Interviewer: The target is a Mutator family transposase from a Brevibacterium species, possibly just one domain of the protein.

Target sequence: MIMLDGTYFNGWCVLIAYTGTHVIDWQWCDQEKNASWTALISRIPAPVAAIVDGNGPLTTTIKRLWPTTRI

Starting minibinder: SRARKRELLSIIRQVRAVARRKARRARSPVKRRYLRLMDDGMAPMRDYVRRSDLSDDRYYRLLLALLRNMLENVRAGRVSAEHFPGFRGFQ

Modelled complex:
Amino acid sequence: MIMLDGTYFNGWCVLIAYTGTHVIDWQWCDQEKNASWTALISRIPAPVAAIVDGNGPLTTTIKRLWPTTRI
Amino acid sequence: SRARKRELLSIIRQVRAVARRKARRARSPVKRRYLRLMDDGMAPMRDYVRRSDLSDDRYYRLLLALLRNMLENVRAGRVSAEHFPGFRGFQ
């Protein structure tokens, strides 16, 4: 199970893929856009399940790149 | 917590040192640009750590795990954000 979330430090954004407190990978970006999420997700093998906190565009990106992953 | 700040700031310092050293030695302009962006991004992260009381255990542990992962990957040369551009003029 993978959690996906973005966090900001004075306008710098880091997208984070993690399980509990273990970080799998991350991505620098200016904004949480589909292109930025695509870059991160493309580097990660499809998990059985993913948690996205009500993020419609991220959900759409996951369905495209991880078609077998449960949300 | 003073110990939480000291630990996070120490890792930030190490990420910056490695990124700067590798940027000085890089022959590729793209690799050099990426490494400088890694260094530059540590400044706002340091500023956040400096002003925060770091009382939220979950967020502190996530930030610690993130910084440890960043350090390990920049040391190992596994960070290649240039393959997925779109950040601050990166091509």

Designer: Every gain, loss or tie described here, like every structure, is a computational estimate rather than a measurement.

Interviewer: What happens when the binder takes the swaps Arg61 to Leu and Ala65 to His?

Designer: The mutant comes out far behind the starting design in the prediction. Both sites are in helix 3. Position 61 has no lasting target contact either way. Ala65 only grazes the target's Thr21 and Val23, while the larger histidine rests against its His22. These contacts don't explain the drop.

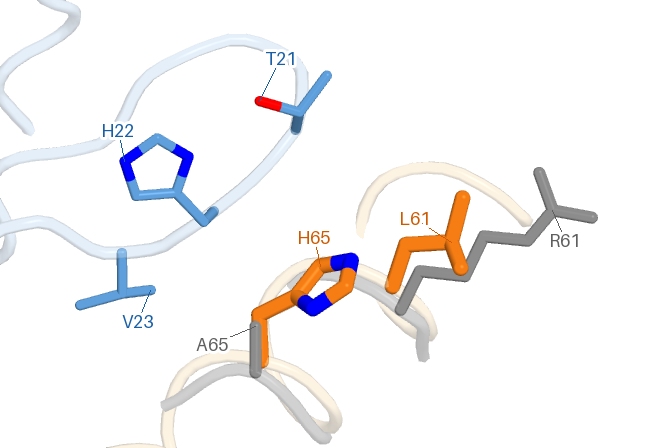
Ala65 to His and Arg61 to Leu near target Thr21, His22 and Val23, with old side chains gray, new ones orange and target residues blue. Each close-up shows one of several predicted models, with close polar atoms joined by dashes; the text follows the consensus of the predictions, so the two can differ.

Interviewer: What about Leu62 to Ile with Phe84 to Leu?

Designer: That is predicted to destabilize the complex greatly. Leu62, in helix 3, lies against the target's strand residues Ile16 and Tyr18, but isoleucine reaches only Tyr18. Although Leu84, in the binder's loop, picks up target Trp28, the binder loses its hydrogen bonds to Thr7 and the Val23 backbone, and Leu63 leaves Phe9. Isoleucine branches closer to the backbone, which may spoil the fit.

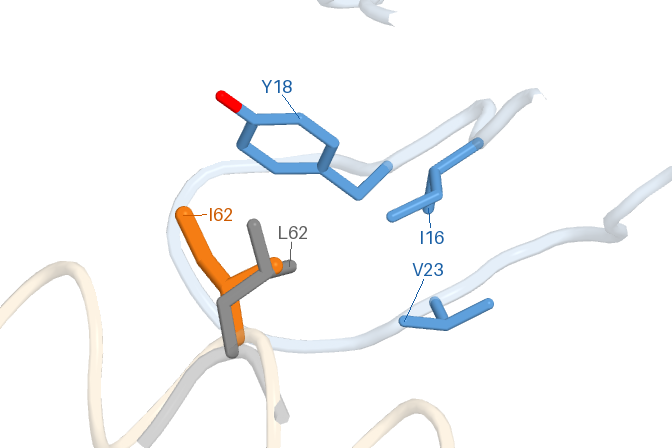
Leu62 to Ile beside target Ile16, Tyr18 and Val23.

Interviewer: And Met38 to His with Pro44 to Val, both in helix 2?

Designer: This mutant comes out ahead in the prediction and becomes the incumbent, the design to beat. His38 keeps methionine's contacts with target Trp26 and Trp28 and adds a hydrogen bond to Trp28. Val44 covers target Phe9 and Trp12 as proline did, and may suit a helix better. Either swap could be responsible.

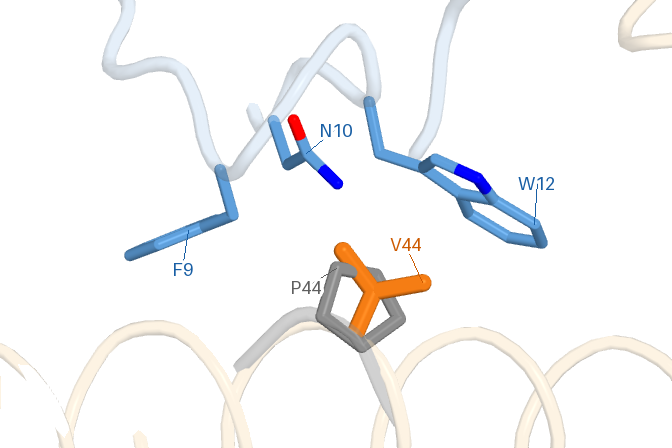
Pro44 to Val beside target Phe9, Asn10 and Trp12.

Interviewer: How do Asp40 to His and Leu66 to Phe fare against that?

Designer: They fall far behind in the prediction. Position 40, in helix 2, touches target Trp12 either way. Leu66, in helix 3, nestles among target Val14, Ile16 and Trp26. Phenylalanine extends to Trp28 too, while the binder's His38 loses both tryptophans and Met45 loses Trp28. The ring may be crowding out its neighbors.

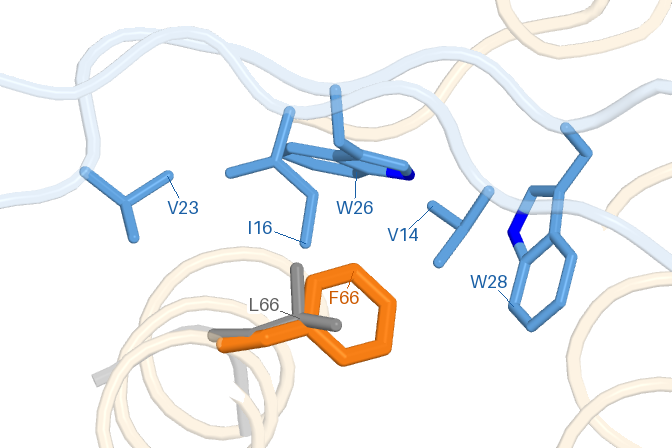
Leu66 to Phe among target Val14, Ile16, Val23, Trp26 and Trp28.

Interviewer: Suppose helix 2 gets His38 to Trp and Tyr48 to Ile.

Designer: The prediction puts that far behind, with no reliable placement of the binder. The swaps remove the histidine bonded to target Trp28 and the tyrosine ring lying against target Phe9. Tryptophan may be too bulky or isoleucine too short, but there are no trustworthy new contacts to check.

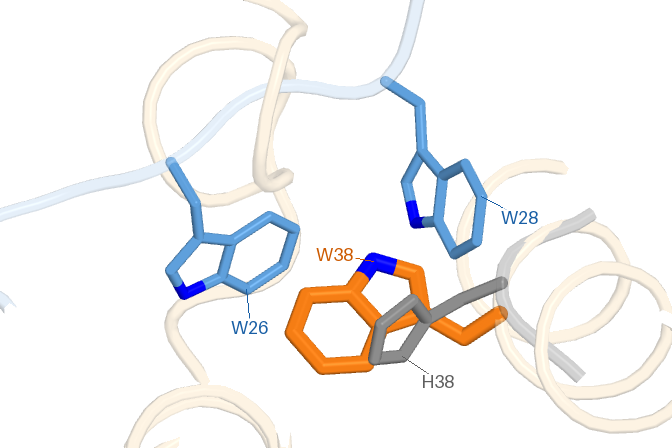
His38 to Trp near target Trp26 and Trp28, with the mutant laid onto the incumbent's pose.

Interviewer: What of His38 to Ile with Leu62 to Phe?

Designer: A large destabilization is predicted, again without a dependable binding arrangement. Isoleucine's side chain cannot make histidine's hydrogen bond to target Trp28, and phenylalanine may fit poorly in leucine's place by target Ile16 and Tyr18. Both explanations are tentative.

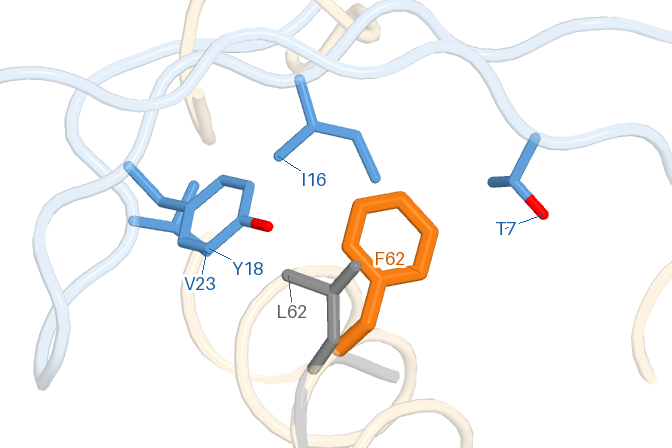
Leu62 to Phe near target Thr7, Ile16, Tyr18 and Val23, with the mutant laid onto the incumbent's pose.

Interviewer: Take Asn69 to Asp, Glu82 to Ser, Phe84 to Leu and Pro85 to Ala together.

Designer: They are predicted to stabilize the complex, and all carry forward. Asp69, in helix 3, keeps the hydrogen bond to target Trp26 but loses the one to Val23's backbone. In the loop, Ser82 adds a side-chain hydrogen bond to target Arg43. Ala85 gives up proline's contacts with target Gln27 and Ala39, but its backbone now bonds to Gln27, as does Ser82's. Position 84 stays against Trp28.

The loop may be settling better, though no single swap can take credit. Leu84 is evidently tolerated here, which points toward Ile62 as the cause of the earlier loss.

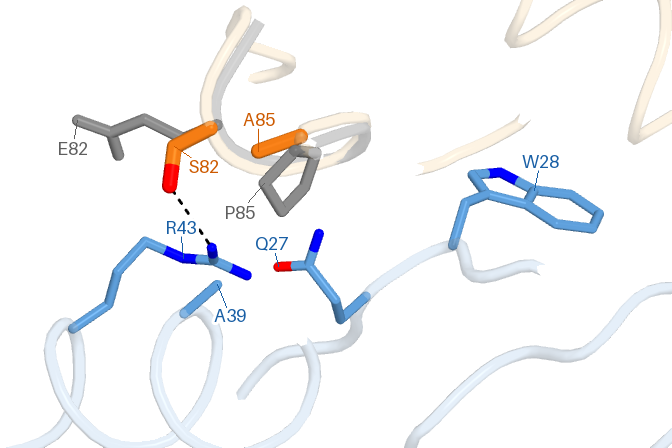
Glu82 to Ser and Pro85 to Ala near target Gln27, Trp28, Ala39 and Arg43.

Interviewer: Where do Met45 to Ile and Asn73 to Lys lead?

Designer: To a new incumbent, as the pair comes out ahead in the prediction. Ile45, in helix 2, retains the hydrophobic contacts with target Phe9 and Trp28. Asn73, in helix 3, hardly reached target Trp26, whereas the longer lysine lies along it and hydrogen-bonds to the backbone of Ile24. Its positive charge may also offset the binder's Asp69, now close to the target's negative Asp25. The gain comes despite lost backbone bonds from binder residues 82 and 85.

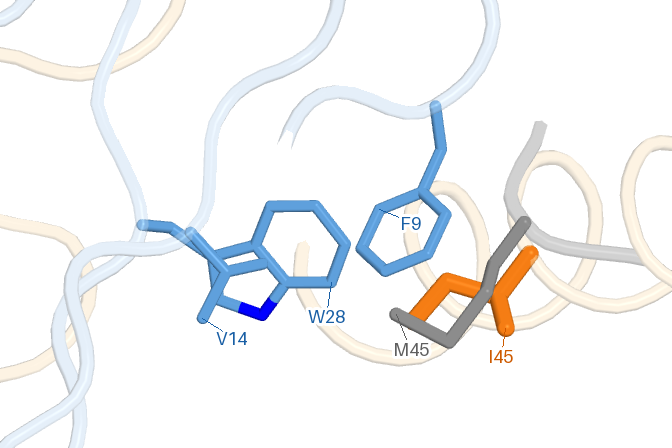
Met45 to Ile beside target Phe9, Val14 and Trp28.

Interviewer: What does Leu62 to Phe do alongside Asp69 to Tyr?

Designer: The mutant is predicted to be much less stable as a complex. Phe62 trades target Tyr18 for Thr7 while keeping Ile16. Tyr69 spreads across target Val23 through Trp26, removing the like-charge pairing but also the hydrogen bond to Trp26. It bonds to Ile24's backbone while the binder's Lys73 loses that bond, so the two may compete.

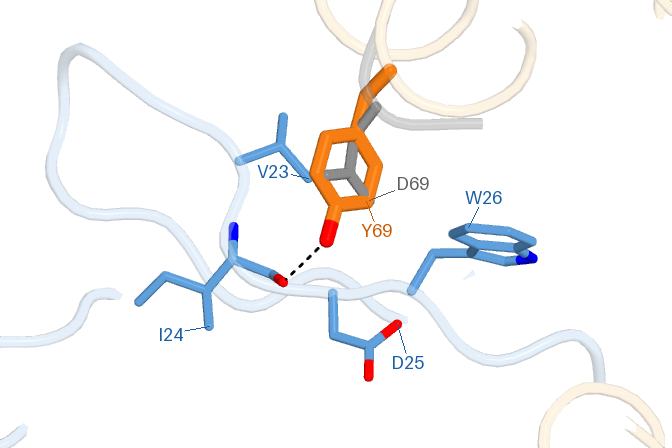
Asp69 to Tyr beside target Val23, Ile24, Asp25 and Trp26.

Interviewer: In the loop, how about Ser82 to Gly and Leu84 to Phe?

Designer: The prediction has them about level with the incumbent, which stays. Glycine loses serine's side-chain bond to target Arg43 but bonds through its backbone to both Arg43 and Gln27. Phenylalanine meets target Trp28 just as leucine does. Both positions seem tolerant.

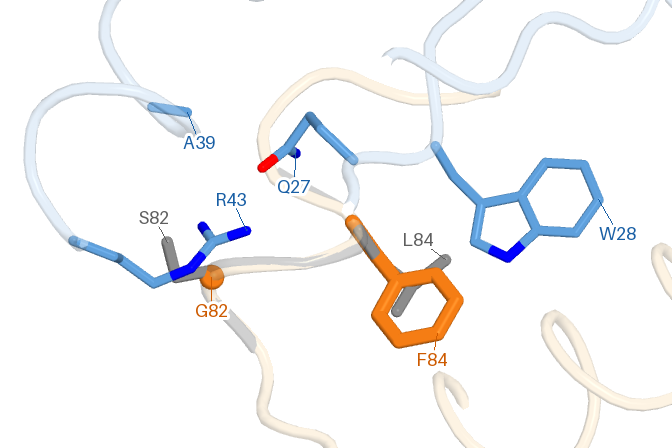
Ser82 to Gly and Leu84 to Phe near target Gln27, Trp28, Ala39 and Arg43.

Interviewer: And Ser82 to Ala with Gly86 to Asn?

Designer: No real change is predicted, so neither is kept. Ala82 holds the backbone bond to target Gln27 and drops the bond to Arg43, which therefore looks dispensable. Loop position 86 only brushes target Asp30 with either residue.

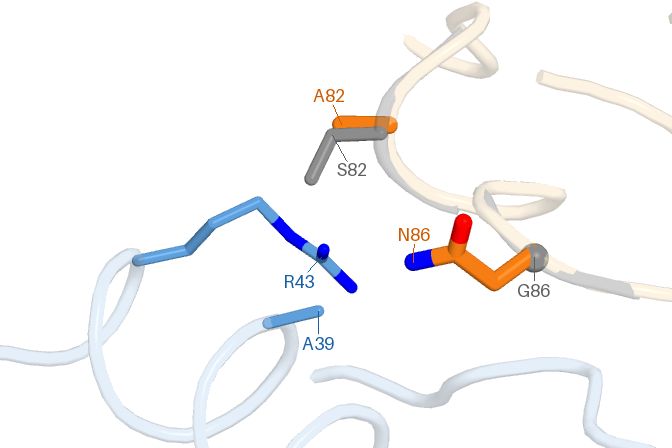
Ser82 to Ala and Gly86 to Asn, shown with target Ala39 and Arg43.

Interviewer: What if Leu62 to Val is paired with Asp69 to Tyr?

Designer: That comes out a long way behind in the prediction. Like isoleucine, valine keeps target Tyr18 but misses Ile16, and the binder's Leu66 loses target Val14. Tyr69 again takes the Ile24 backbone bond from Lys73. Poorer hydrophobic packing and that competition could both contribute.

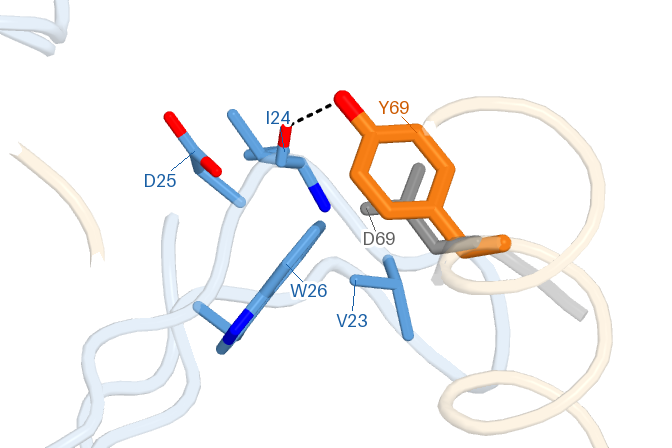
Asp69 to Tyr alongside target Val23, Ile24, Asp25 and Trp26.

Interviewer: How about His38 to Phe and Lys73 to Asp?

Designer: They are predicted to destabilize the complex severely. Phe38 keeps target Trp26 but loses Trp28 altogether. Asp73 hydrogen-bonds to Trp26, yet gives up the Ile24 bond and puts negative charge beside target Asp25, where repulsion is plausible. The binder's Asp40 and Val44 also lose target Trp12.

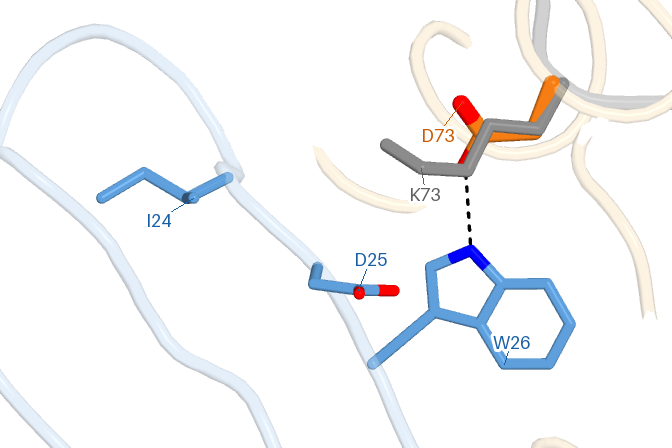
Lys73 to Asp beside target Ile24, Asp25 and Trp26.

Interviewer: Consider Tyr48 to Phe, Arg58 to Gln, Leu66 to Phe and Lys73 to Arg.

Designer: In the prediction this mutant trails by a wide margin. Phe48 still meets target Phe9, and position 58, in helix 3, has no stable contact before or after. Phe66 keeps leucine's partners, and Arg73 even adds a salt bridge to target Asp25, though the binder's Tyr59 loses Thr7 and Asp69 lies less closely against Trp26. The contacts give no clear cause, but Phe66 was also in an earlier large loss.

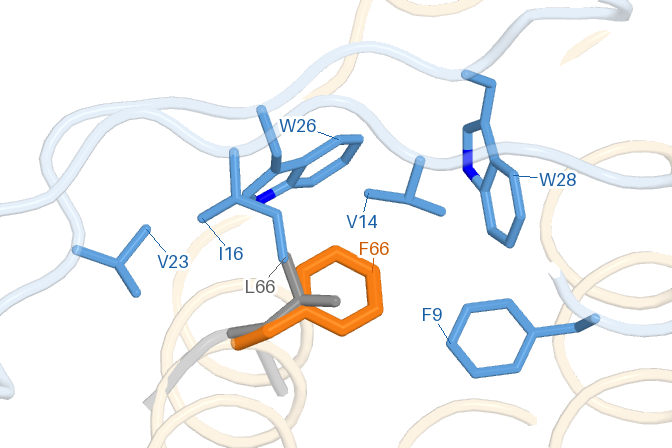
Leu66 to Phe amid target Phe9, Val14, Ile16, Val23, Trp26 and Trp28.

Interviewer: What happens with Leu62 to Gln and Leu66 to Tyr?

Designer: They come out far behind in the prediction, which finds no convincing position for the binder. The two leucines cover the target's hydrophobic Val14, Ile16, Tyr18 and Trp26. A polar amide and a bulky, hydroxyl-bearing ring probably suit that surface poorly.

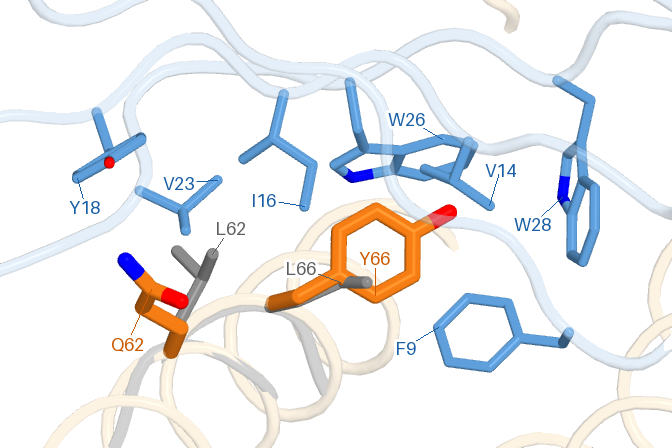
Leu66 to Tyr and Leu62 to Gln near target Val14, Ile16, Tyr18 and Trp26, with the mutant laid onto the incumbent's pose.

Interviewer: And Leu66 to Gln with Phe87 to Met?

Designer: The pair is predicted to destabilize the complex heavily, and the binder sits differently. Gln66 stays by target Trp26 and hydrogen-bonds to Asp25 but abandons Val14 and Ile16. In the loop, Phe87 lay against target Trp12, Trp28, Cys29 and Asp30, while methionine merely skims Gln27. Losing these hydrophobic anchors may explain the shift.

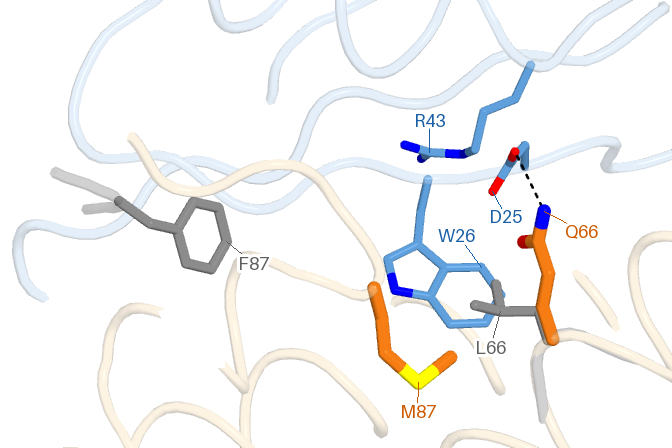
Leu66 to Gln and Phe87 to Met with target Asp25, Trp26 and Arg43, the old binder laid onto the new pose.

Interviewer: What about Val18 to Ile, Lys22 to Arg, Asp69 to Asn and Phe87 to Leu?

Designer: The prediction is essentially a tie, and the incumbent remains. The helix 1 positions, 18 and 22, make no sustained target contact. Asn69 removes the like-charge pairing and adds bonds to the backbone of target Val23 and Ile24, without a net gain for the mutant. Leu87 keeps target Trp12, Trp28 and Cys29, so an aromatic ring seems optional there.

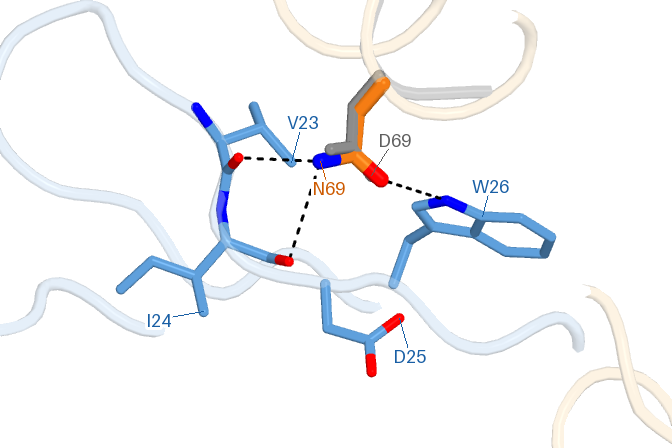
Asp69 to Asn beside target Val23, Ile24, Asp25 and Trp26.

Interviewer: Which design is best overall?

Designer: The incumbent carrying His38, Val44, Ile45, Asp69, Lys73, Ser82, Leu84 and Ala85. It comes out far ahead of the start in the prediction, with a confidently modelled interface.

Final sequence: SRARKRELLSIIRQVRAVARRKARRARSPVKRRYLRLHDDGMAVIRDYVRRSDLSDDRYYRLLLALLRDMLEKVRAGRVSASHLAGFRGFQ

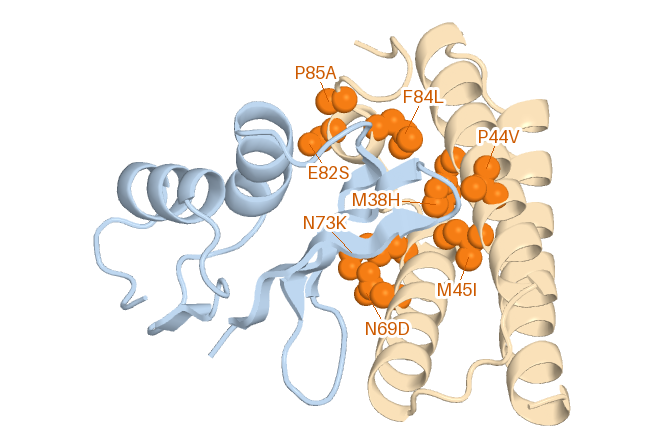
The whole final complex, with the target pale blue, the binder pale orange and side chains that differ from the start as orange spheres.

Interviewer: What does this target want from a binder?

Designer: The predictions favor close-fitting cover for the hydrophobic face of its strands, though swaps always came in groups, so individual preferences are inferred. On helix 3, they favor leucine at 62 and 66, over target Val14, Ile16, Tyr18 and Trp26. On helix 2, they favor histidine at 38, bonded to Trp28, with Val44, Ile45 and an aromatic residue at 48 around Phe9.

Along the target's Val23 to Trp26 stretch, the preference is for a small hydrogen-bonding Asp or Asn at binder position 69 and lysine at 73. The loop accepts Leu or Phe at 84 and 87, and Ser, Gly or Ala at 82, whose backbone bonds to target Gln27.

The predictions argue against aromatic or polar replacements at 62 and 66, Ile or Val at 62, hydrophobic replacements for His38, tyrosine at 69, and negative charge at 73 beside the target's Asp25.